Redesigning a nanobody against the bacterial cystine importer subunit TcyN

The target is TcyN, the ATP-binding protein of a bacterial L-cystine importer, the kind of subunit that spends ATP to drive transport. The binder is a nanobody. Structures and binding verdicts alike are computed here, not measured at the bench.

Target sequence: MLELKNIHKSFGEREILSGVNLKLEKGNVYTLMGANGSGKTTLFNIITNFLKADKGAVFFKKKRIDNLSPVTINSLGITRTFQNLRLIEGLTVKENILLAFKGNKGEKIWNALLPGIFLKDDKNSFEQKANEIIRKVFLDDVAESNAGEISYGQQKLLTLGCCLANDADLLLLDEPVAGINPIYWGKIITIINEVKAVGKTILLIEHHADFIKTISDALLFLNDGTLNIFDDYNQLRNNPQAQEAYL

Starting nanobody: EVQLVESGGGLVQPGGSLRLSCAASGRTLSDLNMAWFRQAPGQEREFVAGILSSGRVTLYADSVRGRFTNSRDNSKNTLYLQMNSLRAEDTAVYYCAAADRFYVLYYDMAFFYDYWGQGTLVTVSS

Numbering runs straight along each chain as shown, not by an antibody scheme.

The target site is largely greasy. Phe50, Pro70, Val71 and Phe82 form one nonpolar region; Ile88, Leu91, Leu99, Ala100 and Trp110 supply another, with Cys162 and Cys163 also in reach. Polar and charged groups sit among them: Asn74, Thr79, Arg86, Glu95 and Asn166. The nanobody covers this surface with its second and third binding loops, CDR2 and CDR3. In the starting model, CDR3 does most of the work, and binder Asp108 forms a salt bridge with target Arg86.

Each mutant below is compared with the parent, meaning the best design so far.

1. The first swap is Leu105Phe, in the middle of CDR3. The leucine makes only glancing contact with the target, near Thr79, Arg80, Phe82, Arg86 and Cys163. The mutant outperforms the starting design in silico and becomes the parent. Phe105 packs against Thr159, Cys162 and Cys163, while its backbone hydrogen-bonds to Arg86. Nearby, binder Tyr106 gives up its contact with Asn74. The likely gain is the larger nonpolar surface of the ring.

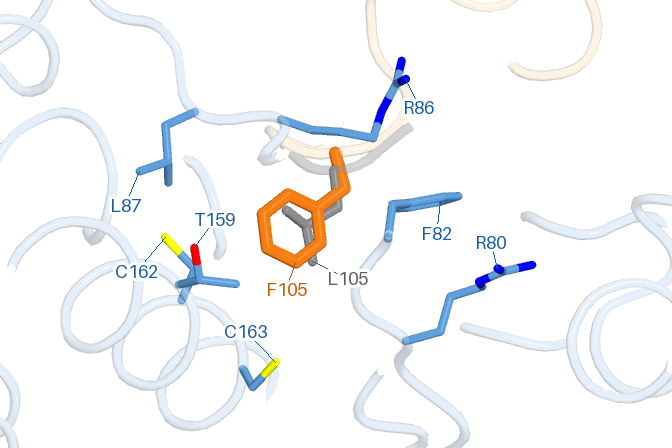
Close-up of Leu105Phe, with the old side chain gray, the new one orange and target residues blue, among them Arg86, Thr159, Cys162 and Cys163. Dashes in these pictures mark polar contacts in a single prediction; a bond that most other predictions lack is treated as absent in the text.

2. Next comes Phe111Tyr, late in CDR3. The phenylalanine sits against target Phe50, Pro70 and Val71, and the swap adds a single hydroxyl to its ring. Computed binding goes down sharply, and the parent stays. The model no longer places Tyr111 with confidence, so there are no new contacts to read. A plausible reason is that a polar hydroxyl is poorly suited to such nonpolar neighbors.

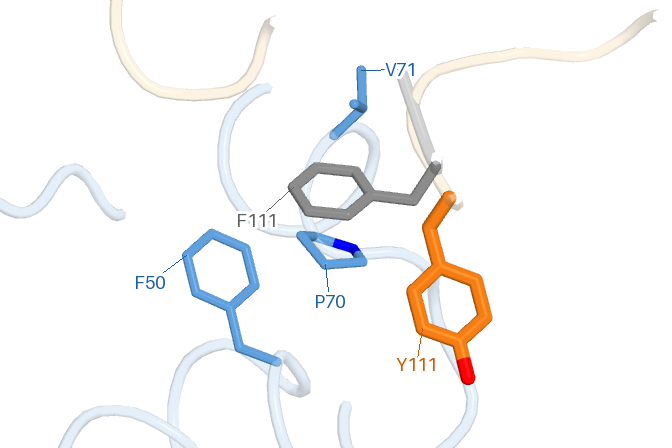
Close-up of Phe111Tyr beside target Phe50, Pro70 and Val71.

3. Tyr103Lys changes a CDR3 residue that packs against target Asn74 and Asn166 and hydrogen-bonds to Thr79. The mutant underperforms the parent by a wide margin in silico and is dropped. Lys103 has no trustworthy placement in the model. Lysine lacks the aromatic ring and brings a positive charge, and either change could cost the contacts tyrosine makes.

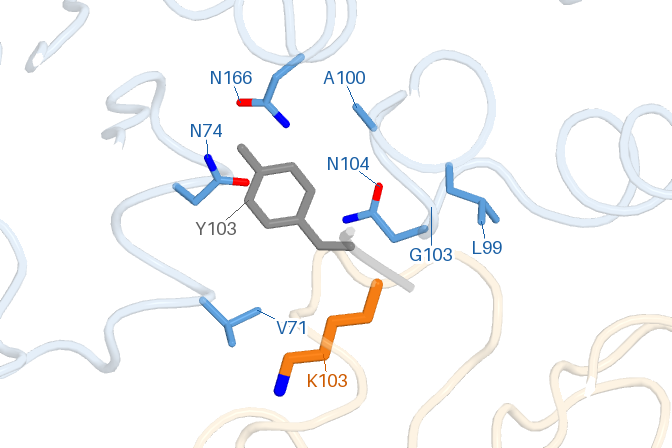
Close-up of Tyr103Lys, laid onto the parent's pose, near target Asn74, Ala100 and Asn166.

4. Arg56Asp reverses a charge in CDR2, where the arginine rests on target Pro115. Computed binding is essentially unchanged, so the parent is kept. Asp56 finds no lasting contact of its own. The contact with Pro115 probably contributes little, since losing it costs almost nothing.

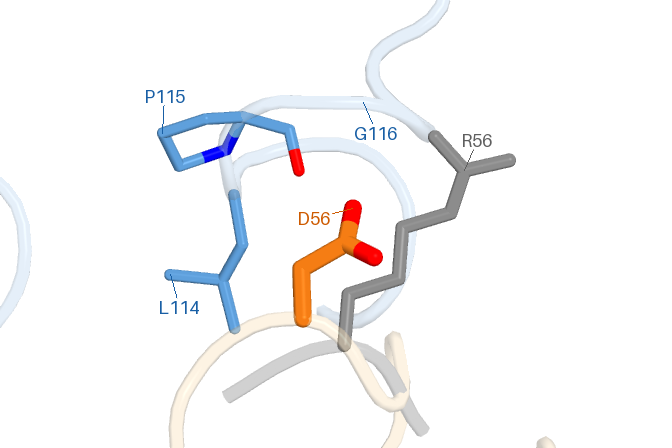
Close-up of Arg56Asp near target Leu114, Pro115 and Gly116.

5. This mutant pairs Tyr107Arg with Met109Glu, both in CDR3. Tyr107 packs on target Ile88; Met109 touches Phe50, Phe82 and Arg86. Together the swaps send computed binding far down, and neither is carried forward. Neither new side chain is confidently placed. Putting a negative charge beside two phenylalanines may be part of the problem, although the pair doesn't show which swap does the damage.

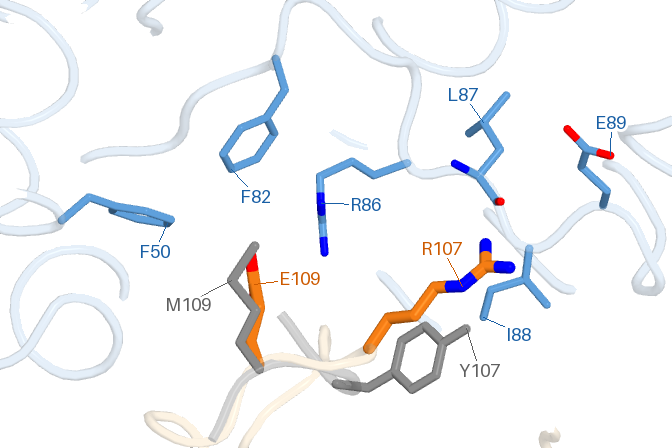
Close-up of Tyr107Arg and Met109Glu, laid onto the parent's pose, near target Phe50, Phe82, Arg86 and Ile88.

6. Asp100Arg and Arg101Lys arrive together at the start of CDR3. Asp100 has no stable target contact, while Arg101 lies against Val71. In silico, the double mutant underperforms the parent, which remains in place. Arg100 and Lys101 merely graze target Asn104, and binder Tyr107 loses its packing on Ile88. Those lost nonpolar contacts fit the decline, but the two swaps can't be judged separately.

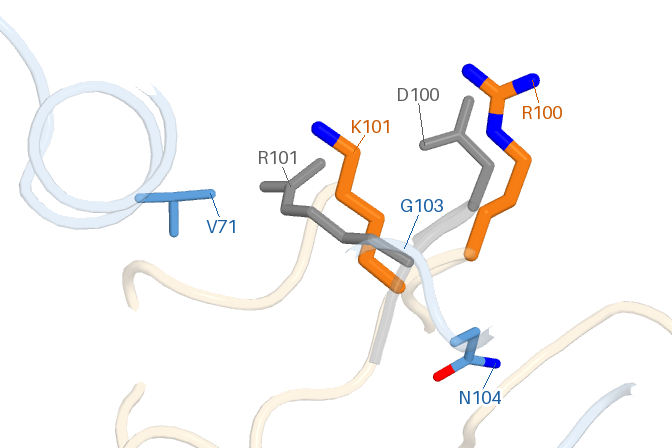
Close-up of Asp100Arg and Arg101Lys near target Val71, Gly103 and Asn104.

7. Phe102Trp enlarges an aromatic residue in CDR3 that packs on target Ile88, Leu99 and Trp110. The mutant falls short of the parent in computed binding and is set aside. The Trp102 side chain hydrogen-bonds to the backbone of Leu99, its own backbone bonds to Asn104, and binder Tyr103 gains a hydrogen bond to Asn74. Against that, binder Val104 and Tyr107 both lose contact with Ile88. The bulkier side chain may disturb its neighbors more than the new bonds repay.

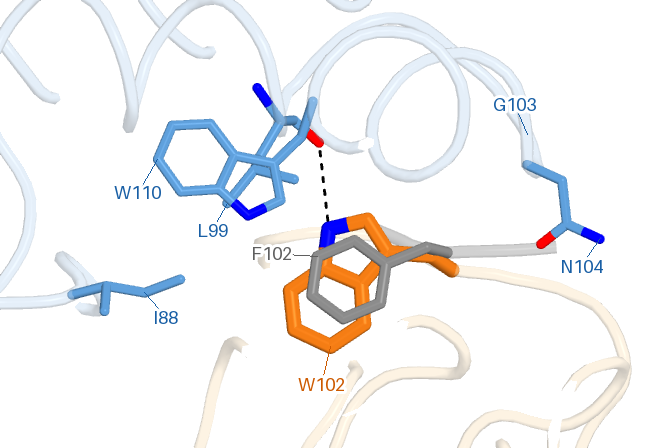
Close-up of Phe102Trp near target Ile88, Leu99, Asn104 and Trp110.

8. Leu52Val in CDR2 is combined with Met109Asp in CDR3. Leu52 lightly brushes target Leu99 and Trp110, whereas Met109 packs on Phe50, Phe82 and Arg86. Computed binding drops heavily, leaving the parent as it was. The model gives no reliable position for either replacement. Aspartate is charged and shorter than methionine, a doubtful substitute beside Phe50 and Phe82, but the valine may also play a part.

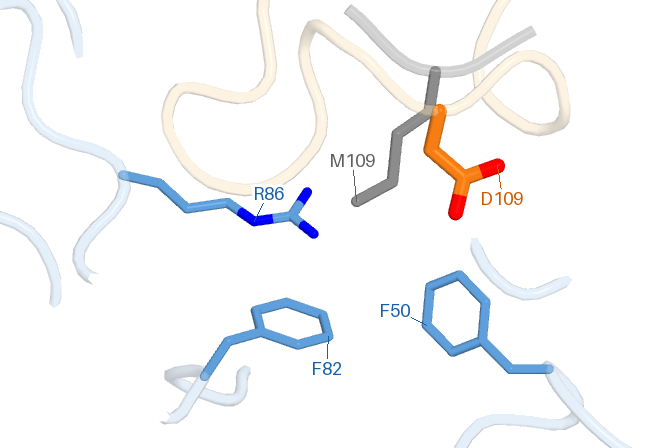
Close-up of Met109Asp near target Phe50, Phe82 and Arg86.

9. Tyr103Arg and Phe105Val alter two CDR3 positions at once. Tyr103 contacts Asn74 and Asn166 and hydrogen-bonds to Thr79; Phe105 packs on Thr159, Cys162 and Cys163, with its backbone bonded to Arg86. The double mutant does far worse than the parent in silico, so both swaps are discarded. No dependable contacts replace the old ones. Both aromatic rings are gone, which probably hurts, though their shares can't be separated.

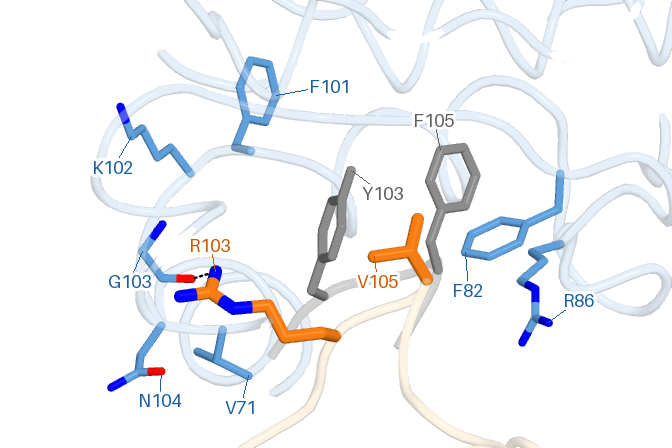
Close-up of Tyr103Arg and Phe105Val near target Val71, Phe82, Arg86 and Asn104.

10. Tyr106Ser trims a CDR3 side chain that packs on target Phe50, Pro70, Val71 and Phe82. The result is a steep fall in computed binding, and the parent holds. Ser106 has no confident placement. Serine is small and polar, so it probably can't replace the broad contact of the tyrosine ring.

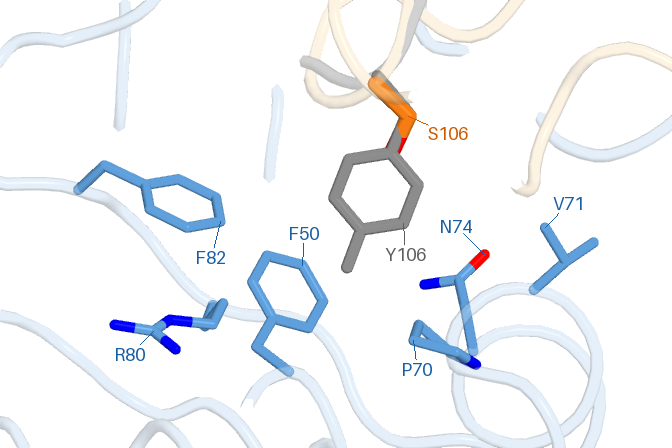
Close-up of Tyr106Ser near target Phe50, Pro70, Val71 and Phe82.

11. Ser54Ile in CDR2 is joined by Phe102Ile in CDR3. Ser54 has no steady contact with the target; Phe102 packs on Ile88, Leu99 and Trp110. The pair outperforms the parent in silico, and both swaps are carried forward. Ile54 now reaches Leu91, Glu95, Leu99, Trp110 and Leu113. Ile102 keeps only Leu99, while binder Leu52 picks up Ile88. The new nonpolar contact at 54 is a likely source of the gain, but neither swap is tested alone.

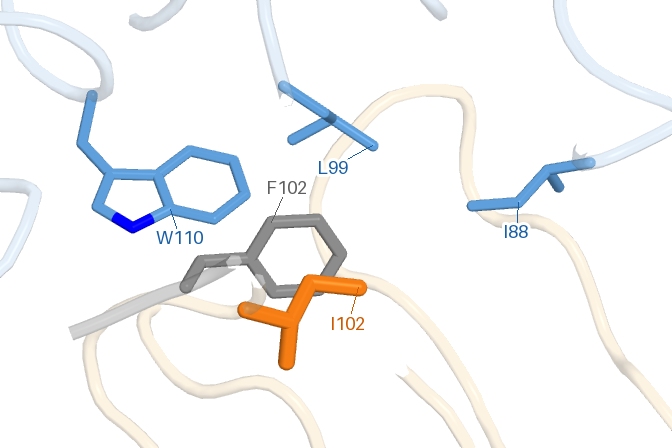
Close-up of Phe102Ile near target Ile88, Leu99 and Trp110.

12. Gly55Arg in CDR2 is made with Tyr107Arg in CDR3. Gly55 just brushes target Leu91 and Glu95, and Tyr107 packs on Ile88. Computed binding goes up, and the double mutant becomes the parent. The Arg55 side chain forms a salt bridge with Glu95 and a hydrogen bond to the backbone of Gly90. Arg107 bonds through its side chain to the backbone of Arg86 and Leu87 and packs on Arg86 and Ile88, despite the like charge of Arg86. Binder Tyr106 gains Pro70 and Val71, while Ile54 loses Leu99 and Leu113. Opposite charges at Arg55 and Glu95 plausibly help, but credit stays with the pair.

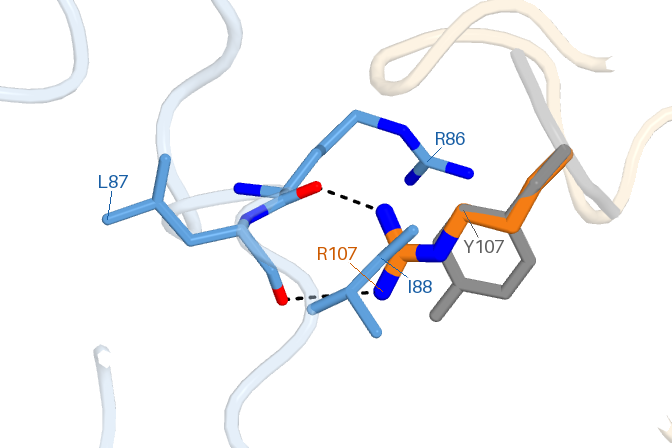
Close-up of Tyr107Arg near target Arg86, Leu87 and Ile88.

13. Val57Arg puts a long, charged side chain in CDR2, where valine packs on target Gly90 and Leu91. The mutant underperforms the parent in silico and goes no further. Arg57 still packs on Leu91, and its side chain hydrogen-bonds to the backbone of Gly90. However, binder Arg55 loses its own bond to that backbone, Leu52 loses Ile88, and Ile54 exchanges Leu91 for Leu99. The new arginine seems to compete with contacts already present.

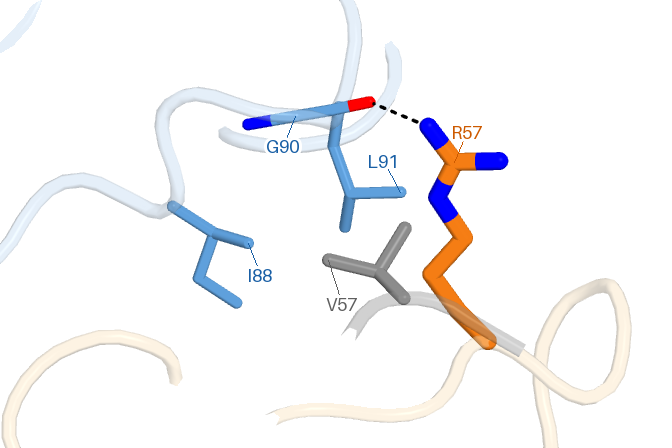
Close-up of Val57Arg near target Ile88, Gly90 and Leu91.

14. Asp100Tyr and Phe105Gln are both in CDR3. Asp100 has no lasting target contact; Phe105 packs on Thr81, Thr159, Cys162 and Cys163, and its backbone bonds to Arg86. Computed binding falls a long way, and the parent is retained. Tyr100 also finds no stable partner, while Gln105 keeps the backbone bond but none of the packing. Losing a large nonpolar side chain fits the drop, though the pairing leaves some doubt.

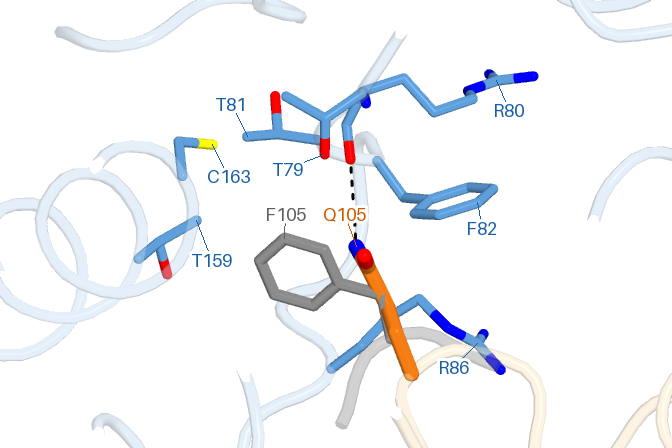
Close-up of Phe105Gln near target Thr81, Arg86, Thr159 and Cys163.

15. Val104Ile adds one carbon to a CDR3 side chain that packs on target Ile88, Leu99, Ala100 and Cys162. Its backbone also pairs with that of Leu99. The mutant scores below the parent in silico and is rejected. Ile104 keeps Ile88 and Leu99 but loses Ala100, Cys162 and the backbone pairing. Perhaps the space here is too tight for the added bulk.

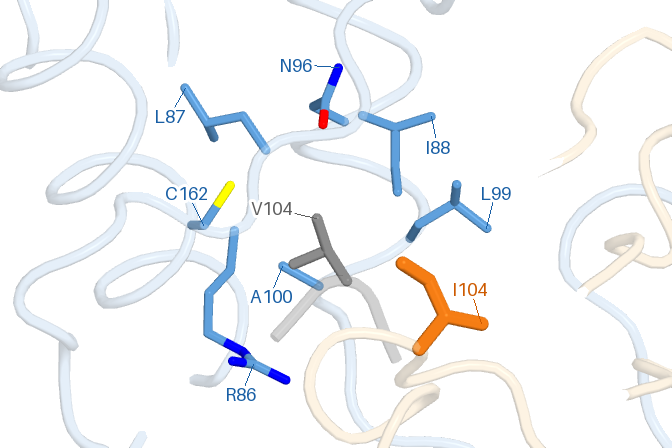
Close-up of Val104Ile near target Ile88, Leu99, Ala100 and Cys162.

16. Leu52Ile exchanges one nonpolar side chain for another of equal size in CDR2, where leucine packs on target Ile88. Computed binding barely moves, so the parent stays. Ile52 keeps the Ile88 contact. Elsewhere, binder Phe105 loses Cys163 and Phe112 loses Val71, while Arg55 packs on Glu95. Similar size and greasiness probably explain the tie.

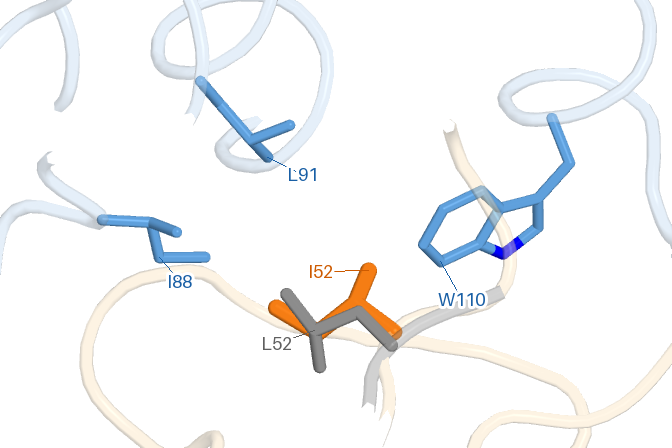
Close-up of Leu52Ile near target Ile88, Leu91 and Trp110.

17. Phe105Leu restores the starting residue at a CDR3 position where phenylalanine packs on target Thr81, Thr159, Cys162 and Cys163. In silico, the mutant trails the parent by a large margin. Leu105 keeps the backbone bond to Arg86 and packs on Phe82 and Arg86, but misses all four of those packing partners. Binder Arg107 also loses its bond to the Leu87 backbone. The smaller side chain probably reaches too little of the surface.

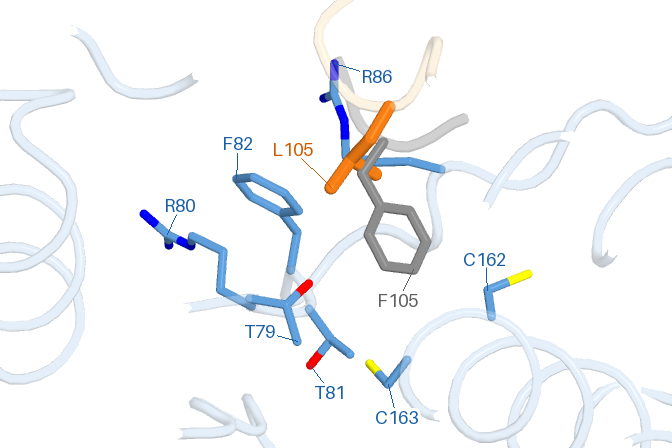
Close-up of Phe105Leu near target Phe82, Arg86, Cys162 and Cys163.

The parent after mutant 12 is therefore the overall best, and it is predicted to bind far better than the starting design. It carries Ser54Ile, Gly55Arg, Phe102Ile, Leu105Phe and Tyr107Arg.

Final nanobody: EVQLVESGGGLVQPGGSLRLSCAASGRTLSDLNMAWFRQAPGQEREFVAGILSIRRVTLYADSVRGRFTNSRDNSKNTLYLQMNSLRAEDTAVYYCAAADRIYVFYRDMAFFYDYWGQGTLVTVSS

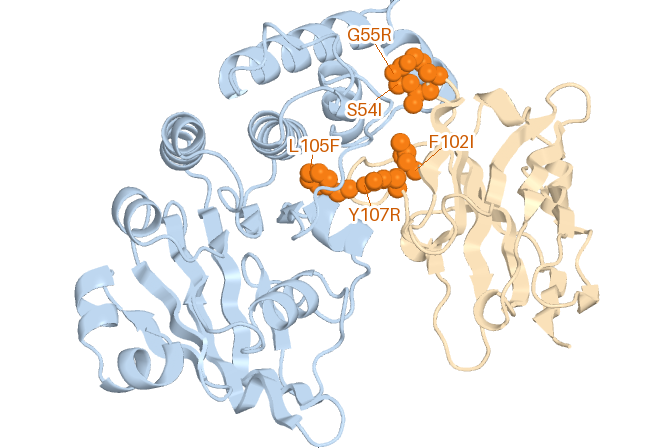
The whole final complex, with the target pale blue, the nanobody pale orange and the side chains that differ from the start shown as orange spheres.

What does this target want from a binder? The predictions favor a CDR3 rich in aromatic and nonpolar side chains. Position 105 wants phenylalanine: leucine is worse in both direct comparisons, and valine and glutamine appear only in losing pairs. Position 106 needs a large ring against Phe50, Pro70, Val71 and Phe82, and 111 needs a ring without a hydroxyl. Tyrosine suits 103, where lysine fails alone and arginine fails in a pair. Valine fits 104 better than isoleucine.

Methionine looks preferable to an acid at 109, though both acids were tried only alongside other swaps. At 102, tryptophan is too much, while isoleucine works in company with Ile54. Arginine at 107 belongs to one losing pair and one winning pair, so its value seems to depend on its surroundings.

In CDR2, the favored pattern is nonpolar at 54, arginine at 55 facing Glu95, and valine rather than arginine at 57. Position 52 accepts leucine or isoleucine, and 56 appears to matter little. Asp108, never varied, keeps its modelled salt bridge with Arg86. Above all, the predictions advise against placing polar or charged groups among the greasy contacts, and against adding bulk or charge where existing contacts already fit.